Mutating a minibinder against a Flavobacterium lipocalin-like protein

The surface that the binder covered was a stretch of beta strands and adjoining loops, rich in tyrosines and acidic residues, on a lipocalin-like protein from Flavobacterium. The binder, 72 residues long, met it mainly with its first helix and first strand. All structures and effects described here came from computation, and none was measured in an experiment.

The target, possibly one domain of the full protein: MKKRVLLFVSIVSLSLTFNSCSKDDDNGSSTSGNIAGKWIYLKQGEIVGGEEVLYPYENSCSSENDFTQIYSNGTLRDVYYNSTCSESIDNATWTRSGNMITVSYGPGESSTSEIIELTSTKLKVKYYDEVDEIYYLTEFLRD

The starting binder: SRMTRAERLRLFRLAPILKQGLAYVFGEEFVDTIRIYVEEGYVVLEHGDRVFRFNYEQMKKIKKIIEEIMAQ

Predicted structure:
Amino acid sequence: MKKRVLLFVSIVSLSLTFNSCSKDDDNGSSTSGNIAGKWIYLKQGEIVGGEEVLYPYENSCSSENDFTQIYSNGTLRDVYYNSTCSESIDNATWTRSGNMITVSYGPGESSTSEIIELTSTKLKVKYYDEVDEIYYLTEFLRD
Amino acid sequence: SRMTRAERLRLFRLAPILKQGLAYVFGEEFVDTIRIYVEEGYVVLEHGDRVFRFNYEQMKKIKKIIEEIMAQ
């Protein structure tokens, strides 16, 4: 492996671990927050070799942030802005059982994710994609 | 507007890899001249007035090529 590639990966990994540290809670021990709210997409990524690899969420619109609005009545809206900043909304329903949240976008389209962290400011979910056999991570910040 | 949440996640994880590969080959200053984002089932690369769209299968191949180049 080339030295620059190894160094680059090391630097990125180190940056991802700075600060915000204090958390040694897995298994939803920090999932007591209120899931209702406006959740701005902050990071997305995957688990590779047992390690989380997260990167900044890339919005298509340079002046608007994509978000998920979760309502306490069991509905939610995924709101996306395209490259010309036009809004697109995907409506869904959701249910929660423990730390598992199931979101349904219509007949035959639902997914279940594990809530890894849910605080007054942060929502982090883990989704297993059977097609690619990969755990995906999405991290949101409460607006 | 028809991407499922799963399809969006699959594409979103590949966009940063494309960005990383382009930075490796052409340098970080080149990356400042482009935009990479996910739209309508594509990873989209914009450079000047040129727009390139890669679907998921194309992006998987691109990822493999980038990984091979960076492992050399």

Each design was compared with the parent sequence, meaning the best one found up to that point. Mutations always refer to the binder.

The first design was I36L+Q72N. Binder I36, in the first strand, only grazed target E58, and Q72, at the chain's end, had no lasting contact. Predicted binding was reduced. L36 still grazed E58 and N72 stayed free, but the binder shifted on the target. Leucine suits strands less well than isoleucine, which may have mattered, though the contacts offered no explanation.

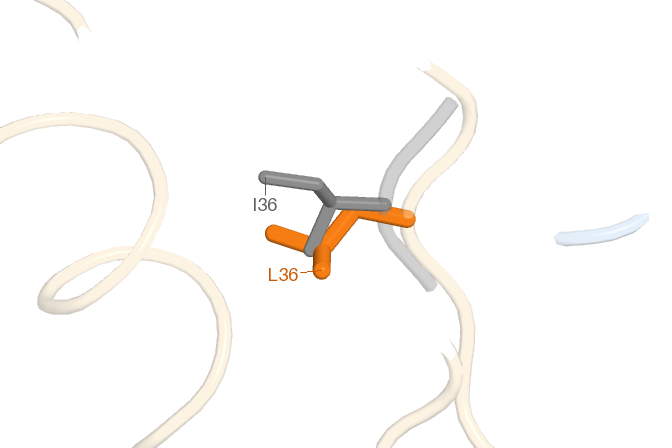
I36L, with no target residue near enough to draw; close-ups show old side chains in gray, new ones in orange and target residues in blue. These views use one predicted model apiece and draw its polar contacts as dashes; some don't hold up in repeat predictions, and the text doesn't count them.

I36R+Y37I changed the same isoleucine and its neighbor Y37, which rested against target loop residues S60 and S83. The pair was expected to reduce affinity. The binder took a different pose, with R36 brushing target Q44 and Y57 and I37 holding nothing steadily. Losing the broad ring was a plausible cause, but the new charge could also have contributed.

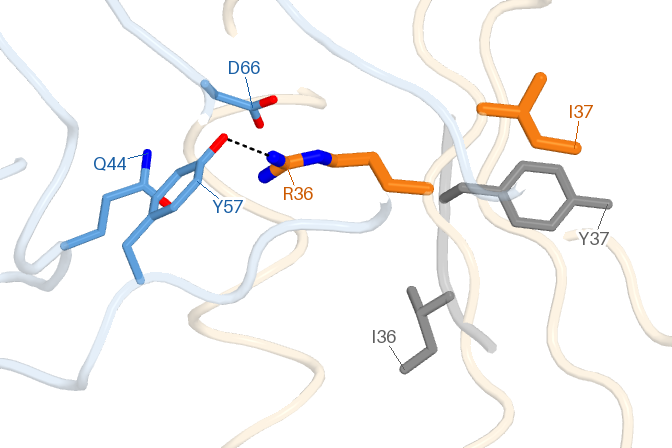
I36R+Y37I with target Q44, Y57 and D66, the old binder laid onto the new pose.

In R13W+M70T, the first-helix arginine had formed a salt bridge with target E46, a backbone hydrogen bond to Y55, and a hydrogen bond and packing with Y136. Binder M70, in the third helix, had no regular partner. The result was computed to be unfavorable. W13 hydrogen-bonded to the backbone of target G45 and L137 and lay against G45 and Y136, but the pose moved and binder R10 lost its packing on Y136. The bulky ring may have fitted only by displacing the helix.

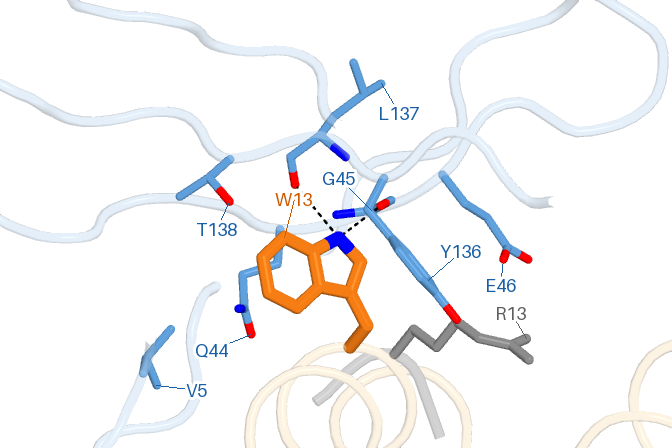
R13W with target G45, E46, Y136 and L137.

M3A+M70E replaced two methionines, M3 lightly touching target D90 and M70 away from the interface. This combination was predicted to be harmful. No reliable binding pose emerged, a result that such sparse original contacts did not explain.

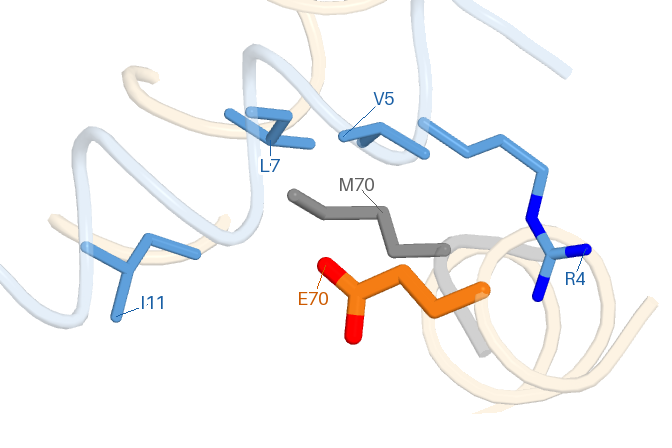
M70E with target R4, V5, L7 and I11.

Next came A6E+R10Y in the first helix. Binder A6 sat against target Y127, while R10 made salt bridges with D129 and D132 and also packed against V131 and Y136. Predicted binding was sharply reduced, and the binder could not be placed with confidence. Removing a positive charge and adding a negative one beside these aspartates probably both worked against it.

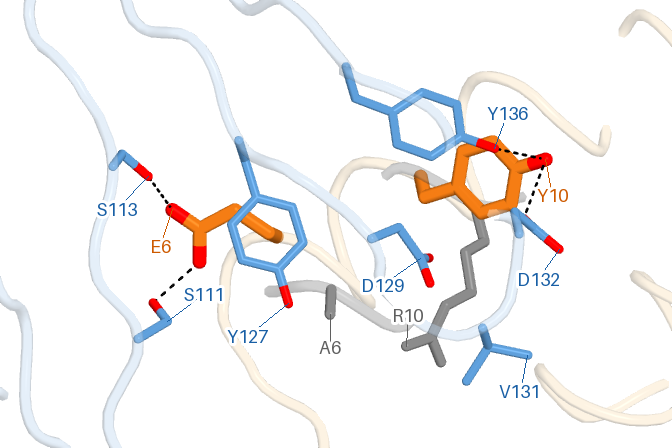
A6E+R10Y with target Y127, D129, V131, D132 and Y136.

R10E reversed the charge of that aspartate-bound arginine without any other change. It was computed to be strongly unfavorable, and no dependable pose remained. Glutamate would be repelled by target D129 and D132, so this position appeared to need its positive charge.

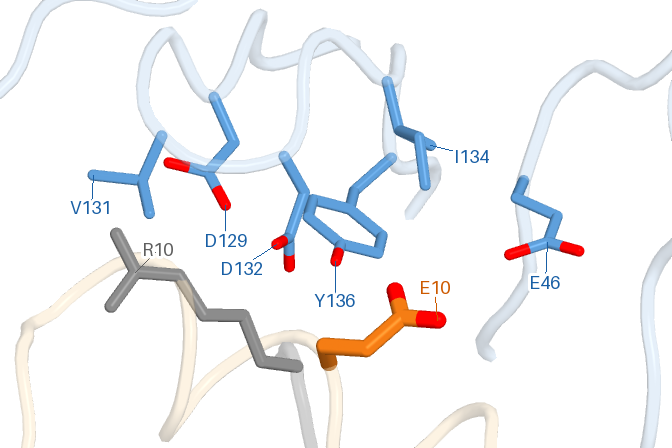
R10E, laid onto the parent's pose, with target D129, V131, D132 and Y136.

R8G+Y56V removed binder R8, which leaned on target Y80, and Y56, which reached from the third helix to pack against and hydrogen-bond with target D132. The design was expected to reduce affinity greatly. Its placement was uncertain. Neither replacement could likely reach the old partner, and glycine tends to loosen a helix, but the two effects could not be separated.

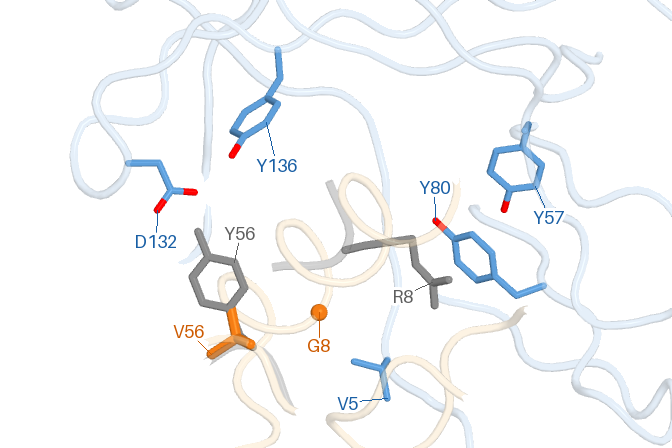
R8G+Y56V with target Y57, Y80, D132 and Y136.

L9F enlarged a first-helix leucine that nestled against target Q44 and Y136. Predicted binding was essentially unchanged. F9 kept Y136 and exchanged Q44 for Y127, apparently an even trade on a patch with room for either hydrophobic side chain. The parent sequence kept its leucine.

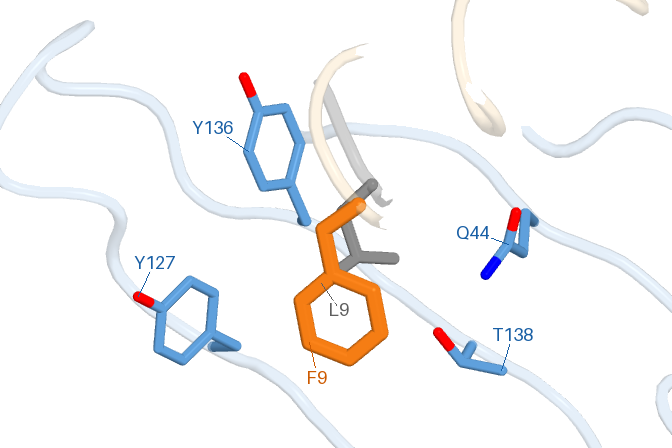
L9F with target Q44, Y127, Y136 and T138.

E39R altered a first-strand glutamate that hydrogen-bonded to target S83. This mutation was predicted to be very harmful, leaving no trustworthy pose. The long, positive side chain probably could not reproduce the carboxylate's fit at this loop, despite the target's many acidic residues elsewhere.

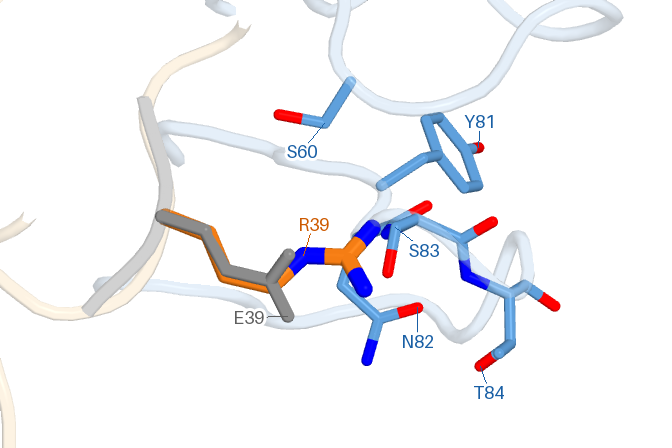
E39R, laid onto the parent's pose, with target N82, S83 and T84.

R5N+E39A changed that S83-bound glutamate along with binder R5, which formed a salt bridge with target D78 and both hydrogen-bonded to and packed on Y105. Together they were computed to be unfavorable. The pose was again doubtful. Asparagine is short and neutral, and alanine has no side-chain hydrogen bonds, so either loss could have been responsible.

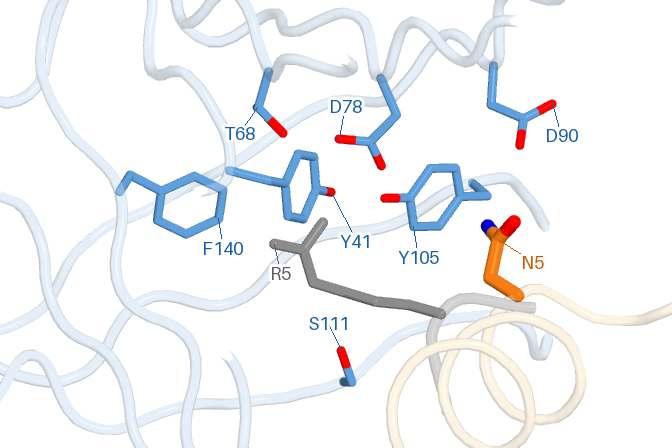
R5N with target T68, D78, D90 and Y105.

R8Y+F12Y put tyrosines at two first-helix positions, where R8 had contacted target Y80 and F12 had lain against Y57 and E58. Predicted binding was much reduced. With no credible pose to inspect, the reason stayed open: the ring at position 8 might have crowded the interface, or the hydroxyl at 12 might have been buried without a partner.

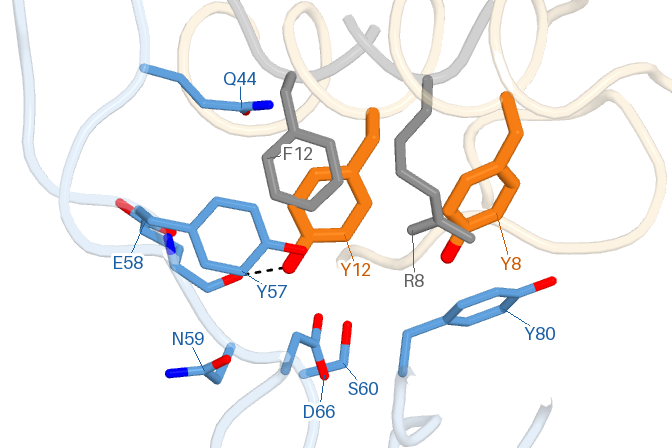
R8Y+F12Y with target Y57, E58 and Y80.

Y37Q changed only the binder tyrosine that lay on target S60 and S83. A large loss of affinity was expected, and the binder found no well-defined position. A flexible amide presumably could not replace the flat surface that the ring offered these serines.

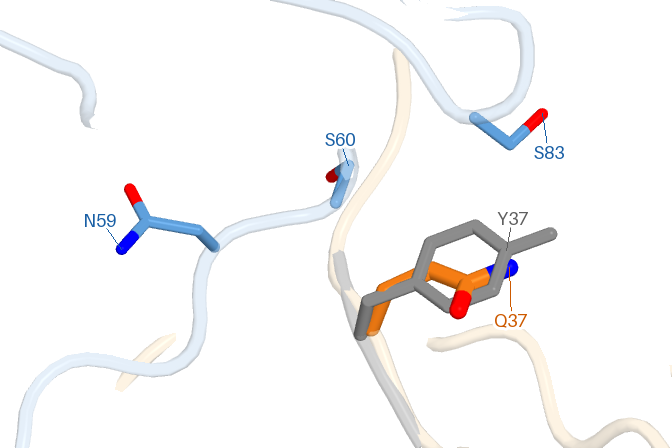
Y37Q, laid onto the parent's pose, with target N59, S60 and S83.

R13Q+Y24L replaced the arginine that engaged target E46, Y55 and Y136, together with a first-helix tyrosine lacking stable contacts. Predicted binding was improved, and this became the parent sequence. Q13 hydrogen-bonded to E46 and still packed on Y136, while L24 stayed clear of the target. A slim polar side chain seemed able to serve here without a salt bridge.

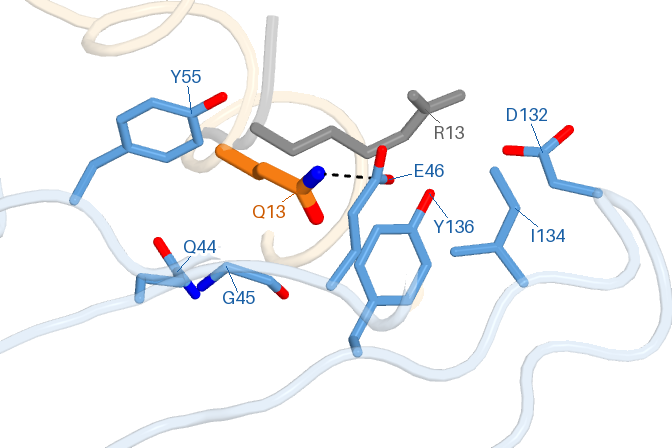
R13Q with target E46, Y55 and Y136.

L24Y then restored the tyrosine in place of that noncontacting leucine. The reversal was predicted to be harmless, with no real gain either. Y24 touched target K2 to no evident effect, which pointed to R13Q as the source of the preceding improvement. L24 was retained.

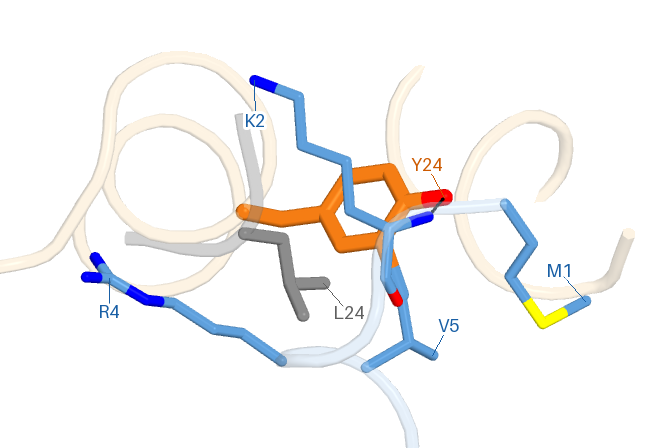
L24Y with target M1, K2, R4 and V5.

I17V+Y37A trimmed binder I17, which in this parent touched target Y55, and Y37, still on S60 and S83. The outcome was computed to be unfavorable. V17 kept its contact, but A37 reached only S60. In the shifted pose, binder R8 gained a salt bridge with target D90 and R10 lost its packing on D132. The missing ring was the likelier cause, given the other substitutions at position 37.

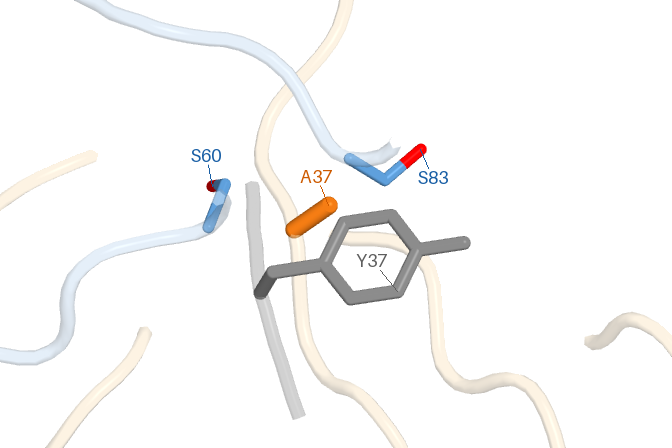
Y37A with target S60 and S83.

P16Q replaced a proline within the first helix that contacted target Y55 and E58. It was expected to enhance affinity greatly and was carried forward. Q16 packed only on Y55, but contacts changed farther along the helix. Binder R5 gained a hydrogen bond to target T68 while losing its packing on Y105, L9 moved from Y127 to Q44 and Y136, and T4 left E109. Proline lacks the backbone hydrogen that a helix uses for bonding, so its removal may have let the helix seat better.

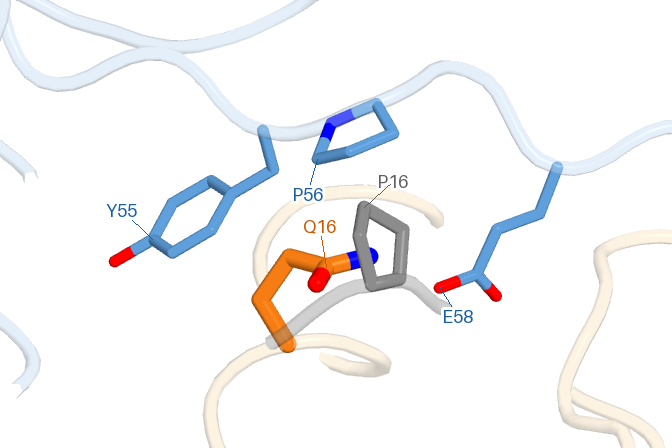
P16Q with target Y55, P56 and E58.

Q13R+N55D returned arginine to the position where glutamine engaged target E46 and Y136, and changed binder N55, a loop residue without steady contacts. The pair was predicted to be helpful and became the parent sequence. R13 now packed on target E46, I134 and Y136 and formed a salt bridge with D132, while D55 remained off the interface. Since glutamine had been preferred earlier, P16Q may have changed what arginine could reach, although a contribution from N55D could not be excluded.

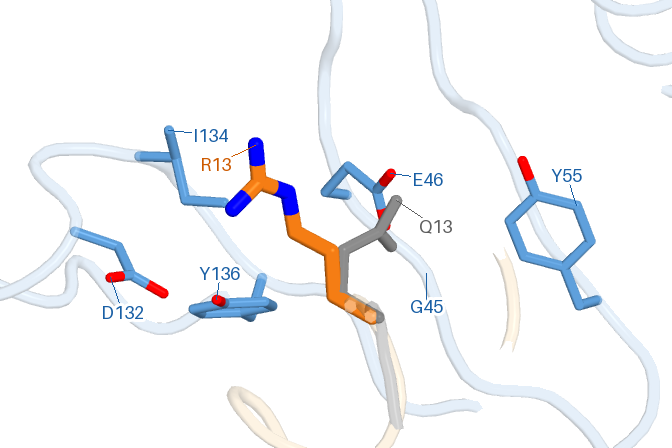
Q13R with target E46, D132, I134 and Y136.

A6L+E40P enlarged the binder alanine against target Y127 and replaced a loop glutamate that skimmed target N82. Predicted binding was reduced. L6 touched both Y127 and D129, and P40 had no partner. Binder R10 and R13 gained salt bridges with target D132 and E46, respectively, but R10 lost packing on V131 and D132, and R2 lost a hydrogen bond to the backbone of target I89. The leucine may have wedged the helix away, or the proline may have strained its loop.

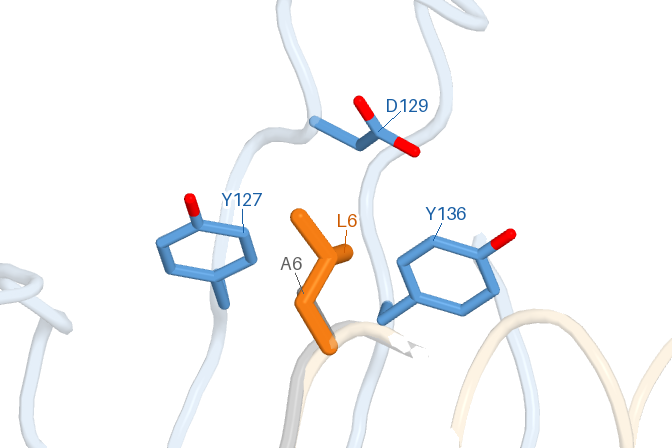
A6L with target Y127, D129 and Y136.

The best design overall therefore carried P16Q+Y24L+N55D, with arginine back at position 13. Its predicted binding was greatly improved over the start, and its interface was modelled with confidence.

Its sequence: SRMTRAERLRLFRLAQILKQGLALVFGEEFVDTIRIYVEEGYVVLEHGDRVFRFDYEQMKKIKKIIEEIMAQ

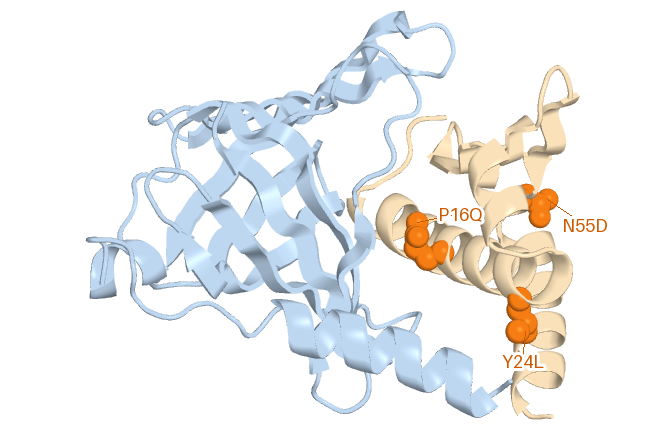
The final complex, with the target in pale blue, the binder in pale orange and side chains that differ from the start as orange spheres.

For this target, the predictions favored a proline-free first helix that presented arginines to acidic residues: binder R10 to target D129, R5 to D78 and R2, just before the helix, to D90. The evidence was clearest for R10. Position 13 suited a slim polar side chain, glutamine or arginine depending on its surroundings. Against the target's tyrosines, the predictions favored a small residue at binder position 6, leucine or phenylalanine at 9 and glutamine at 16. Binder R8, F12 and Y56 appeared worth keeping, though they were changed only in pairs.

On the first strand, the predictions favored the ring of binder Y37 against target S60 and S83, and E39 hydrogen-bonded to S83. They disfavored negative charge at position 10, arginine at 39, loss of the ring at 37 and, less certainly, extra bulk at 6 or tryptophan at 13. New contacts alone did not ensure better predicted binding, especially when existing ones were displaced.